Student: A tryptophan sits on a helix at this target's binding site. What surrounds it, and what are we starting with?

Tutor: Nonpolar side chains, with several charged ones along the edges. The target is a Pseudonocardia deazaflavin-dependent oxidoreductase, and our design is a 94-residue helical minibinder. Every structure and binding effect we discuss is computed, not measured.

Student: The target sequence is MAARKTGTPPRWLKPMNRVLMGVQRLGLGMKELPVLTVPGRRSGEPRYTPVSVLHLDGQRYLLVGYPGADWGRNARAAGRGTLSVGRTAEPVRLIELDAQAALPVLREWPVAFEQGAGMMRDAGVVEAVTPEAFEKIAGVCPVFRIEADPGPAGTDR

The starting binder is GVESEVKAIAADALEEIEELDNEEVIPFIQNLLSILLKAARNGNPRIVRALKEIISFIIKYMLKRNPDDPEIRKKLEKIEDEADSAFEEISSQD

Predicted complex (target, then binder):
Amino acid sequence: MAARKTGTPPRWLKPMNRVLMGVQRLGLGMKELPVLTVPGRRSGEPRYTPVSVLHLDGQRYLLVGYPGADWGRNARAAGRGTLSVGRTAEPVRLIELDAQAALPVLREWPVAFEQGAGMMRDAGVVEAVTPEAFEKIAGVCPVFRIEADPGPAGTDR
Amino acid sequence: GVESEVKAIAADALEEIEELDNEEVIPFIQNLLSILLKAARNGNPRIVRALKEIISFIIKYMLKRNPDDPEIRKKLEKIEDEADSAFEEISSQD
């Protein structure tokens, strides 16, 4: 069985992230393009990544479409982050799914996000924009469930 | 104000773009247009305006970088026309 590719994101994604972060800092965020903030696993500095959030059966999910991407490694190490739209920020927990639990999310991803799935195909991460092709990256591309993080002490009195 | 902040965003992105070839920058601009069109469909004229200004700034840079390339000019002008059309349409819906 061929090893899963450690696909590298397109080089233009870095300037894209700079634009989207700048626009968000002006308070111009879109619900369809939230920004995930997690600390860098070595630096501790906040790292910002625009992400797609899949809503499936009342739950929210993220896919690390490029398995070597720093944001995925940082998210795994932190287990927490902030999901922002414009000036609105939600603290979240990021629960990594095992390969079996990830399958329903992976099957739905290319249906919900055809353009992003196409980018993953073009980078060689998947062979096609189909549920069957996406099942093959279970355990290769991390999938996280997003849960609200109510925060520490002081929220209950 | 906001216009100067938008130009600063574009200038910051250009630092990364200088290292990219044309085949990498064109998809970047196309994806900015895609986001702009989504914002237009969602009735977000301030986002559309900001992205249009950013796209125009980057296109101006790319045209200066490629003065003798009519195919790139054609692609970039088409993208700018689509962004301008989307902005004009959403501005008339107030």
């Amino acid at each position: 069985m061929a090893a899963r590719k450690t696909g590298t994101p397109p080089r233009w994604l870095k300037p894209m992230n700079r634009v989207l972060m700048g626009v968000q800092r002006l308070g111009l965020g879109m619900k369809e393009l939230p920004v995930l903030t997690v600390p860098g696993r070595r630096s501790g500095e906040p790292r910002y990544t625009p992400v797609s959030v899949l809503h499936l059966d009342g739950q929210r999910y993220l896919l690390v479409g490029y398995p070597g991407a720093d944001w995925g490694r940082n998210a795994r190490a932190a287990g927490r982050g902030t999901l922002s739209v414009g000036r609105t920020a939600e603290p979240v927990r990021l629960i990594e799914l095992d390969a079996q639990a990830a399958l329903p999310v992976l099957r739905e991803w290319p249906v919900a996000f055809e353009q992003g799935a196409g980018m993953m195909r073009d980078a060689g991460v998947v062979e096609a924009v189909t549920p069957e092709a996406f099942e093959k990256i279970a355990g290769v591309c991390p999938v996280f469930r997003i849960e609200a993080d109510p925060g520490p002490a002081g929220t209950d009195r | 104000g906001v216009e100067s902040e938008v130009k600063a965003i574009a200038a910051d992105a250009l630092e990364e773009i200088e290292e990219l070839d044309n085949e990498e920058v064109i998809p970047f601009i196309q994806n900015l247009l895609s986001i702009l069109l989504k914002a237009a469909r969602n009735g977000n004229p301030r986002i559309v305006r900001a992205l249009k200004e950013i796209i125009s700034f980057i296109i101006k840079y790319m045209l200066k970088r490629n003065p003798d390339d009519p195919e790139i000019r054609k692609k970039l002008e088409k993208i700018e026309d689509e962004a301008d059309s989307a902005f004009e349409e959403i501005s008339s819906q107030d």

The first candidate makes the binder substitutions E16L and P27K. In helix 1, E16 lies against target P15 and forms salt bridges with target K14 and R18. In helix 2, P27 touches the tryptophan, target W12. What happens?

Tutor: Predicted affinity rises, and both are kept. L16 and K27 retain the same neighbors, without the salt bridges. Leucine may suit the proline ring and the hydrocarbon stems of the basic residues, while removing proline may steady helix 2.

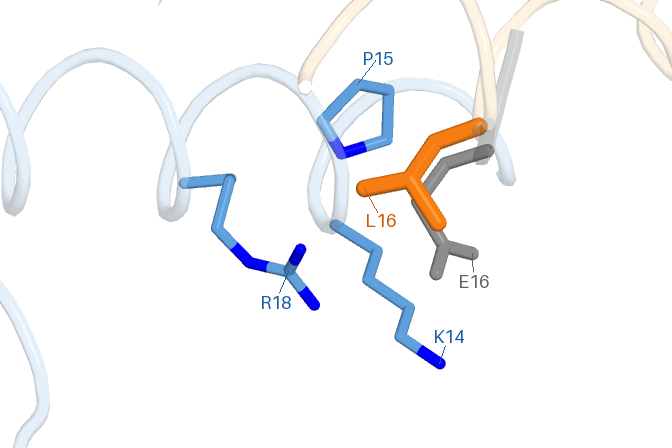
E16L beside target K14, P15 and R18, with the old side chain gray, the new one orange and target residues blue. These views use one predicted model apiece and draw its polar contacts as dashes; the discussion ignores those that don't recur across predictions.

Student: What about S34F and I47Y? S34, in helix 2, hydrogen-bonds to target Q115; I47, in helix 3, contacts target L28 and M30.

Tutor: This pair is predicted to improve binding and carries forward. F34 rests against target Q115, Y47 reaches target V23, L28 and G29, and binder N44 gains a hydrogen bond to that glycine's backbone. The rings plausibly cover more surface, though either could be responsible.

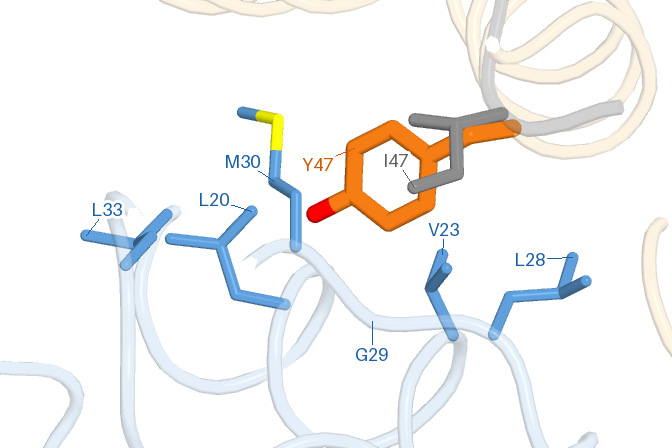
I47Y among target V23, L28, G29 and M30.

Student: Next come E5Q and N31D. E5, in helix 1, touches target L26. N31, in helix 2, meets target W12 and hydrogen-bonds to target Q115.

Tutor: Predicted affinity falls sharply, so both are dropped. Q5 keeps its contact, while D31 hydrogen-bonds to target W12 and Q115 and meets target M16 and M119. Burying a charge beside those methionines may cost more than the hydrogen bonds repay.

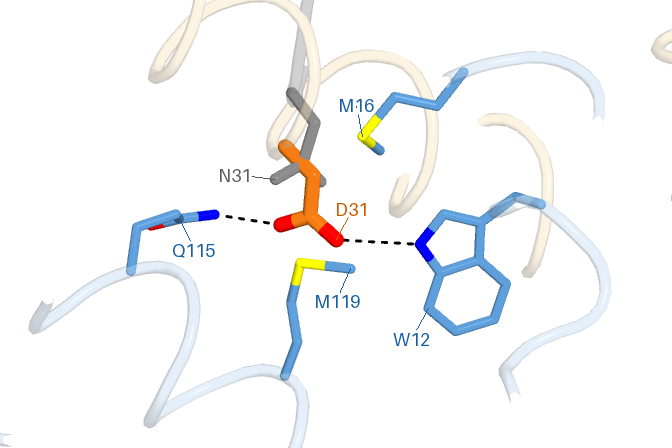
N31D near target W12, M16, Q115 and M119.

Student: And F34H with N42K? F34 leans on target Q115, and N42, further along helix 2, hydrogen-bonds to target E32.

Tutor: That candidate is expected to be a much weaker binder. H34 and K42 still touch those partners, but lysine forms no salt bridge, and the hydrogen bonds from binder positions 42 and 44 disappear. Losing these links to the target loop may contribute.

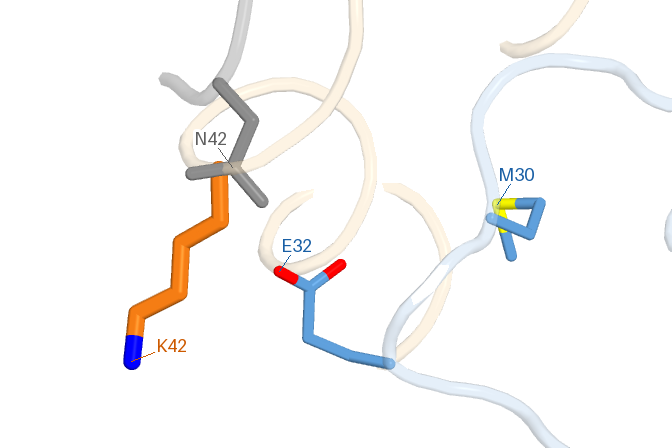
N42K beside target M30 and E32.

Student: Suppose N31R replaces the asparagine by target W12 and Q115, and A50Q replaces a helix 3 alanine that grazes target L28.

Tutor: The combination is computed to be strongly unfavorable. Q50 contacts target L28, and R31 lies against target W12 and M16 without bonding to Q115. Position 31 may prefer a neutral residue, although neither charged variant comes alone.

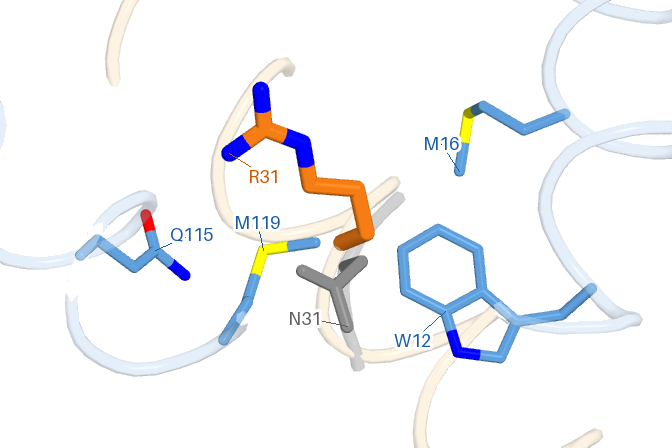
N31R among target W12, M16, Q115 and M119.

Student: How about E5R and K38L? E5 touches target L26, and K38, in helix 2, lies across target M30 and E32.

Tutor: This is a better predicted binder and becomes the best design so far. R5 and L38 keep those partners, while binder A39 now meets target M30 and binder N42 nestles against target E32. Leucine probably suits the methionine better than lysine does, but arginine could also contribute.

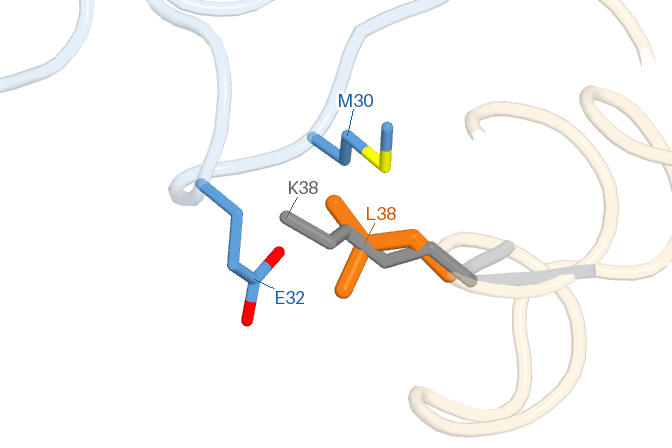
K38L next to target M30 and E32.

Student: Now take I9N and F28T. In helix 1, I9 covers target V19, G22, V23 and L26. In helix 2, F28 contacts target W12, P15 and M16.

Tutor: Together they are predicted to impair binding severely. N9 hydrogen-bonds to the backbone of target V19 but abandons V23 and L26, and T28 loses target W12. Small polar groups probably cover these greasy surfaces poorly.

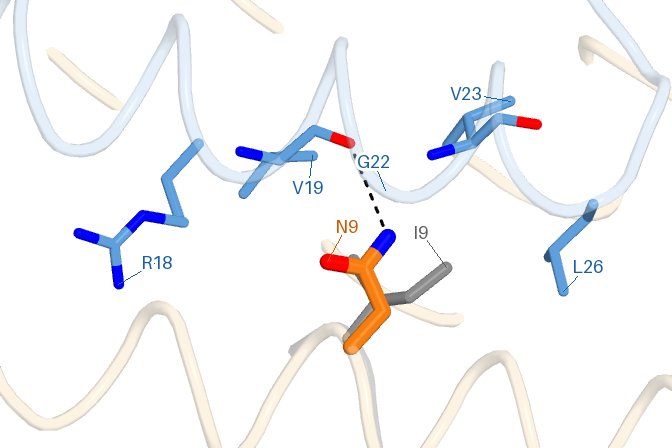
I9N facing target V19, G22, V23 and L26.

Student: What of L32S and I35Y, both in helix 2? L32 touches target M16 and V19; I35 touches target M16, L20 and L33.

Tutor: Predicted affinity is about unchanged, so neither is adopted. S32 only brushes target M16, while Y35 keeps the isoleucine's partners and adds target Q115. Binder K27 also gains a salt bridge with target D122. These gains may offset the smaller serine.

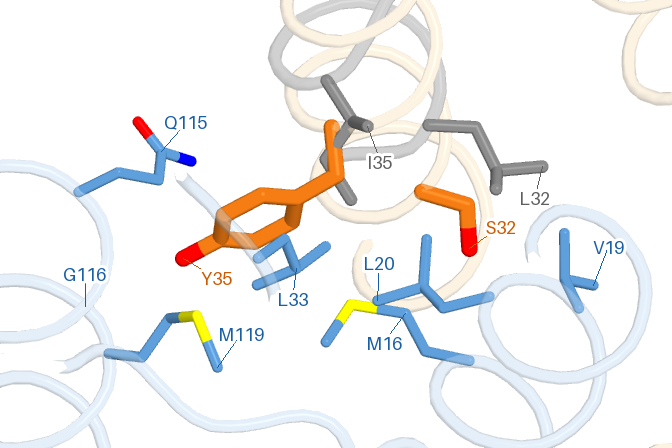
L32S and I35Y near target M16, V19, L20, L33 and Q115.

Student: Then there are D12A and F34M. D12, in helix 1, forms a salt bridge with target R18, and F34 rests on target Q115.

Tutor: A large drop in predicted affinity follows. A12 hardly reaches the arginine. M34 still touches target Q115, but binder N31 loses its hydrogen bond there. The missing salt bridge is a plausible cause, though both candidates that replace F34 fare badly.

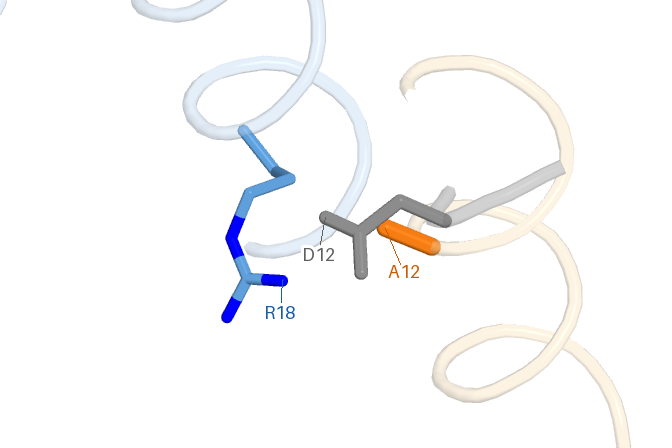
D12A opposite target R18.

Student: What if I9F changes the isoleucine over target V19, G22, V23 and L26, while R46A removes a helix 3 arginine touching target L28?

Tutor: Binding is predicted to stay much the same, and the best design so far stands. F9 keeps only target G22 and L26, and A46 scarcely meets target L28. Perhaps a large nonpolar ring is enough at 9, and the arginine adds little.

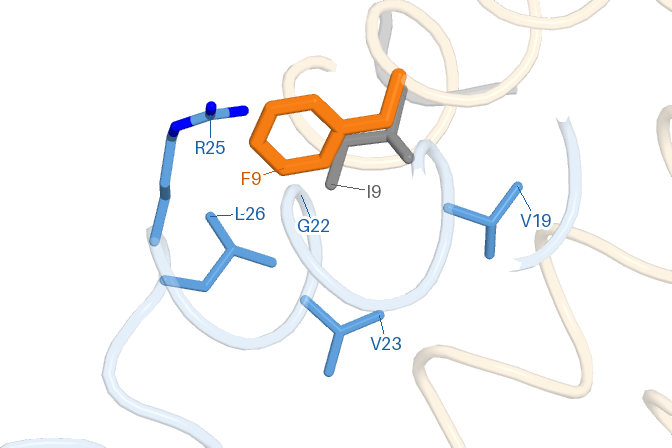
I9F beside target V19, G22, V23 and L26.

Student: And I9V at that same patch, with Y47A? Y47 currently spans target V23, L28, G29 and M30.

Tutor: The result is a far poorer predicted binder. V9 retains only target V19 and G22, and A47 only target M30. Both lose hold of target V23, so shrinking them together probably leaves this hydrophobic area underfilled.

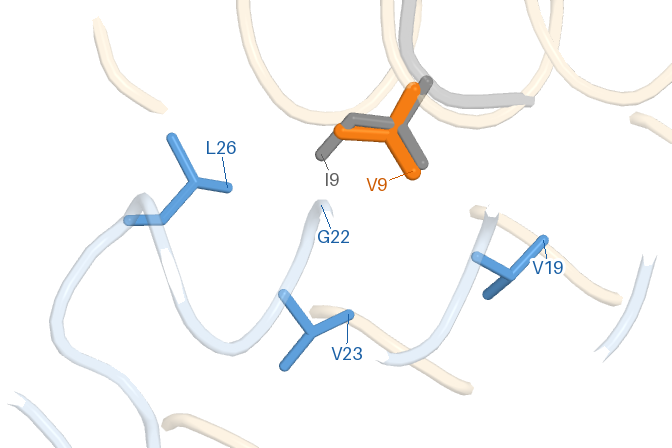
I9V near target V19, G22, V23 and L26.

Student: In helix 3, consider L51F and I54K. L51 skims target V19 and V23, while I54 sits against target V19.

Tutor: These are computed to be highly unfavorable. F51 just grazes target L28, K54 has no stable target contact, and binder D12 loses its salt bridge. Added bulk or charge here may disturb how the helices sit.

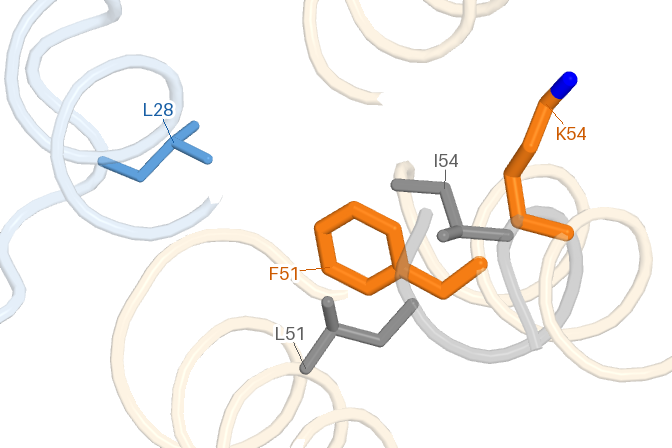
L51F and I54K with target L28, the old binder overlaid on the new pose.

Student: What about L16Q and A39L? L16 contacts target K14, P15 and R18, and A39, in helix 2, contacts target M30.

Tutor: Predicted affinity falls steeply. Q16 loses target K14, consistent with a nonpolar preference here. L39 still meets target M30, but binder L38 no longer does, and the hydrogen bond from binder N44 goes, perhaps through crowding.

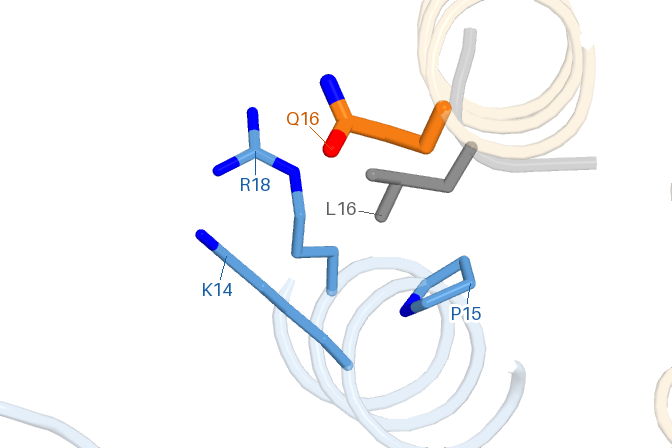
L16Q by target K14, P15 and R18.

Student: How do E19A and E24D fare? E19, in helix 1, has a hydrogen bond with target R11 involving backbone; E24, in helix 2, forms a salt bridge with that arginine.

Tutor: Expected binding barely shifts, and neither is retained. A19 has no lasting contact, and D24 touches target W12 instead. The links to the arginine may be worth little because water competes for them.

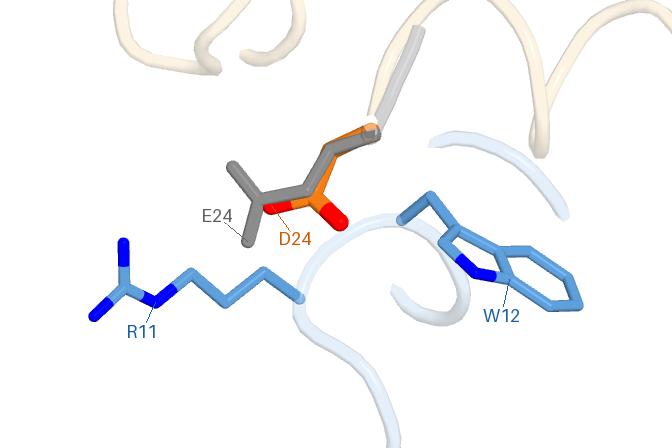
E24D near target R11 and W12.

Student: And L20E with L32I? L20, in the loop after helix 1, touches target R11 and W12; L32 touches target M16 and V19.

Tutor: This candidate is expected to be a weaker binder. E20 forms a salt bridge with target R11 but leaves W12, while binder E24 loses its own bridge. I32 keeps only target M16. Since serine at 32 is tolerated alongside Y35, I suspect the lost tryptophan contact, but cannot separate the effects.

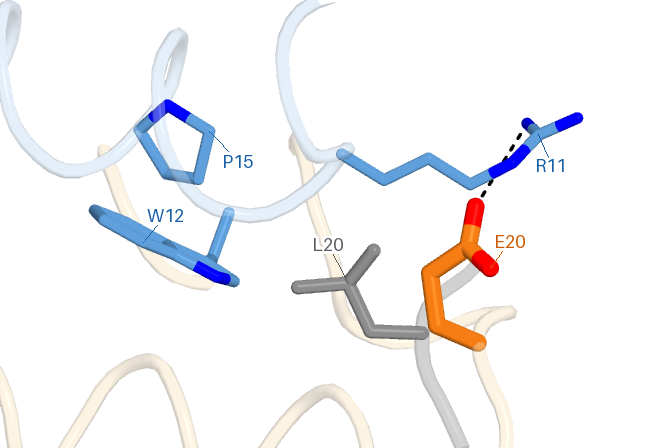
L20E beside target R11, W12 and P15.

Student: Which design is best overall?

Tutor: The one combining E5R, E16L, P27K, S34F, K38L and I47Y. Its modelled interface is confident, and its predicted binding is far better than the starting design's.

Its sequence is GVESRVKAIAADALELIEELDNEEVIKFIQNLLFILLLAARNGNPRYVRALKEIISFIIKYMLKRNPDDPEIRKKLEKIEDEADSAFEEISSQD

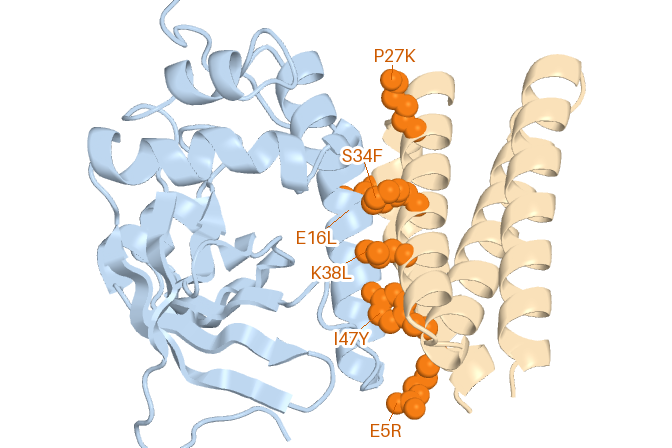
The final complex, with the target pale blue, the binder pale orange and side chains that differ from the start as orange spheres.

Student: So what does this target want?

Tutor: The predictions favor broad nonpolar coverage, though paired substitutions leave individual credit uncertain. Binder L20 and F28 cover target W12, L16 covers target P15, and L32 and I35 meet target M16. Further along, the favored choices are a large hydrophobe at binder position 9, aromatic rings at 34 and 47, leucine at 38, a small residue at 39 and a nonpolar one at 54.

Among polar contacts, they favor keeping binder D12 against target R18, neutral N31 by target Q115, and N42 and N44 on the target loop. Binder E19, E24 and R46 appear more negotiable. They disfavor charge at 20, 31 or 54, shrinking 9 and 47 together, and trading hydrophobic coverage for an extra hydrogen bond or salt bridge.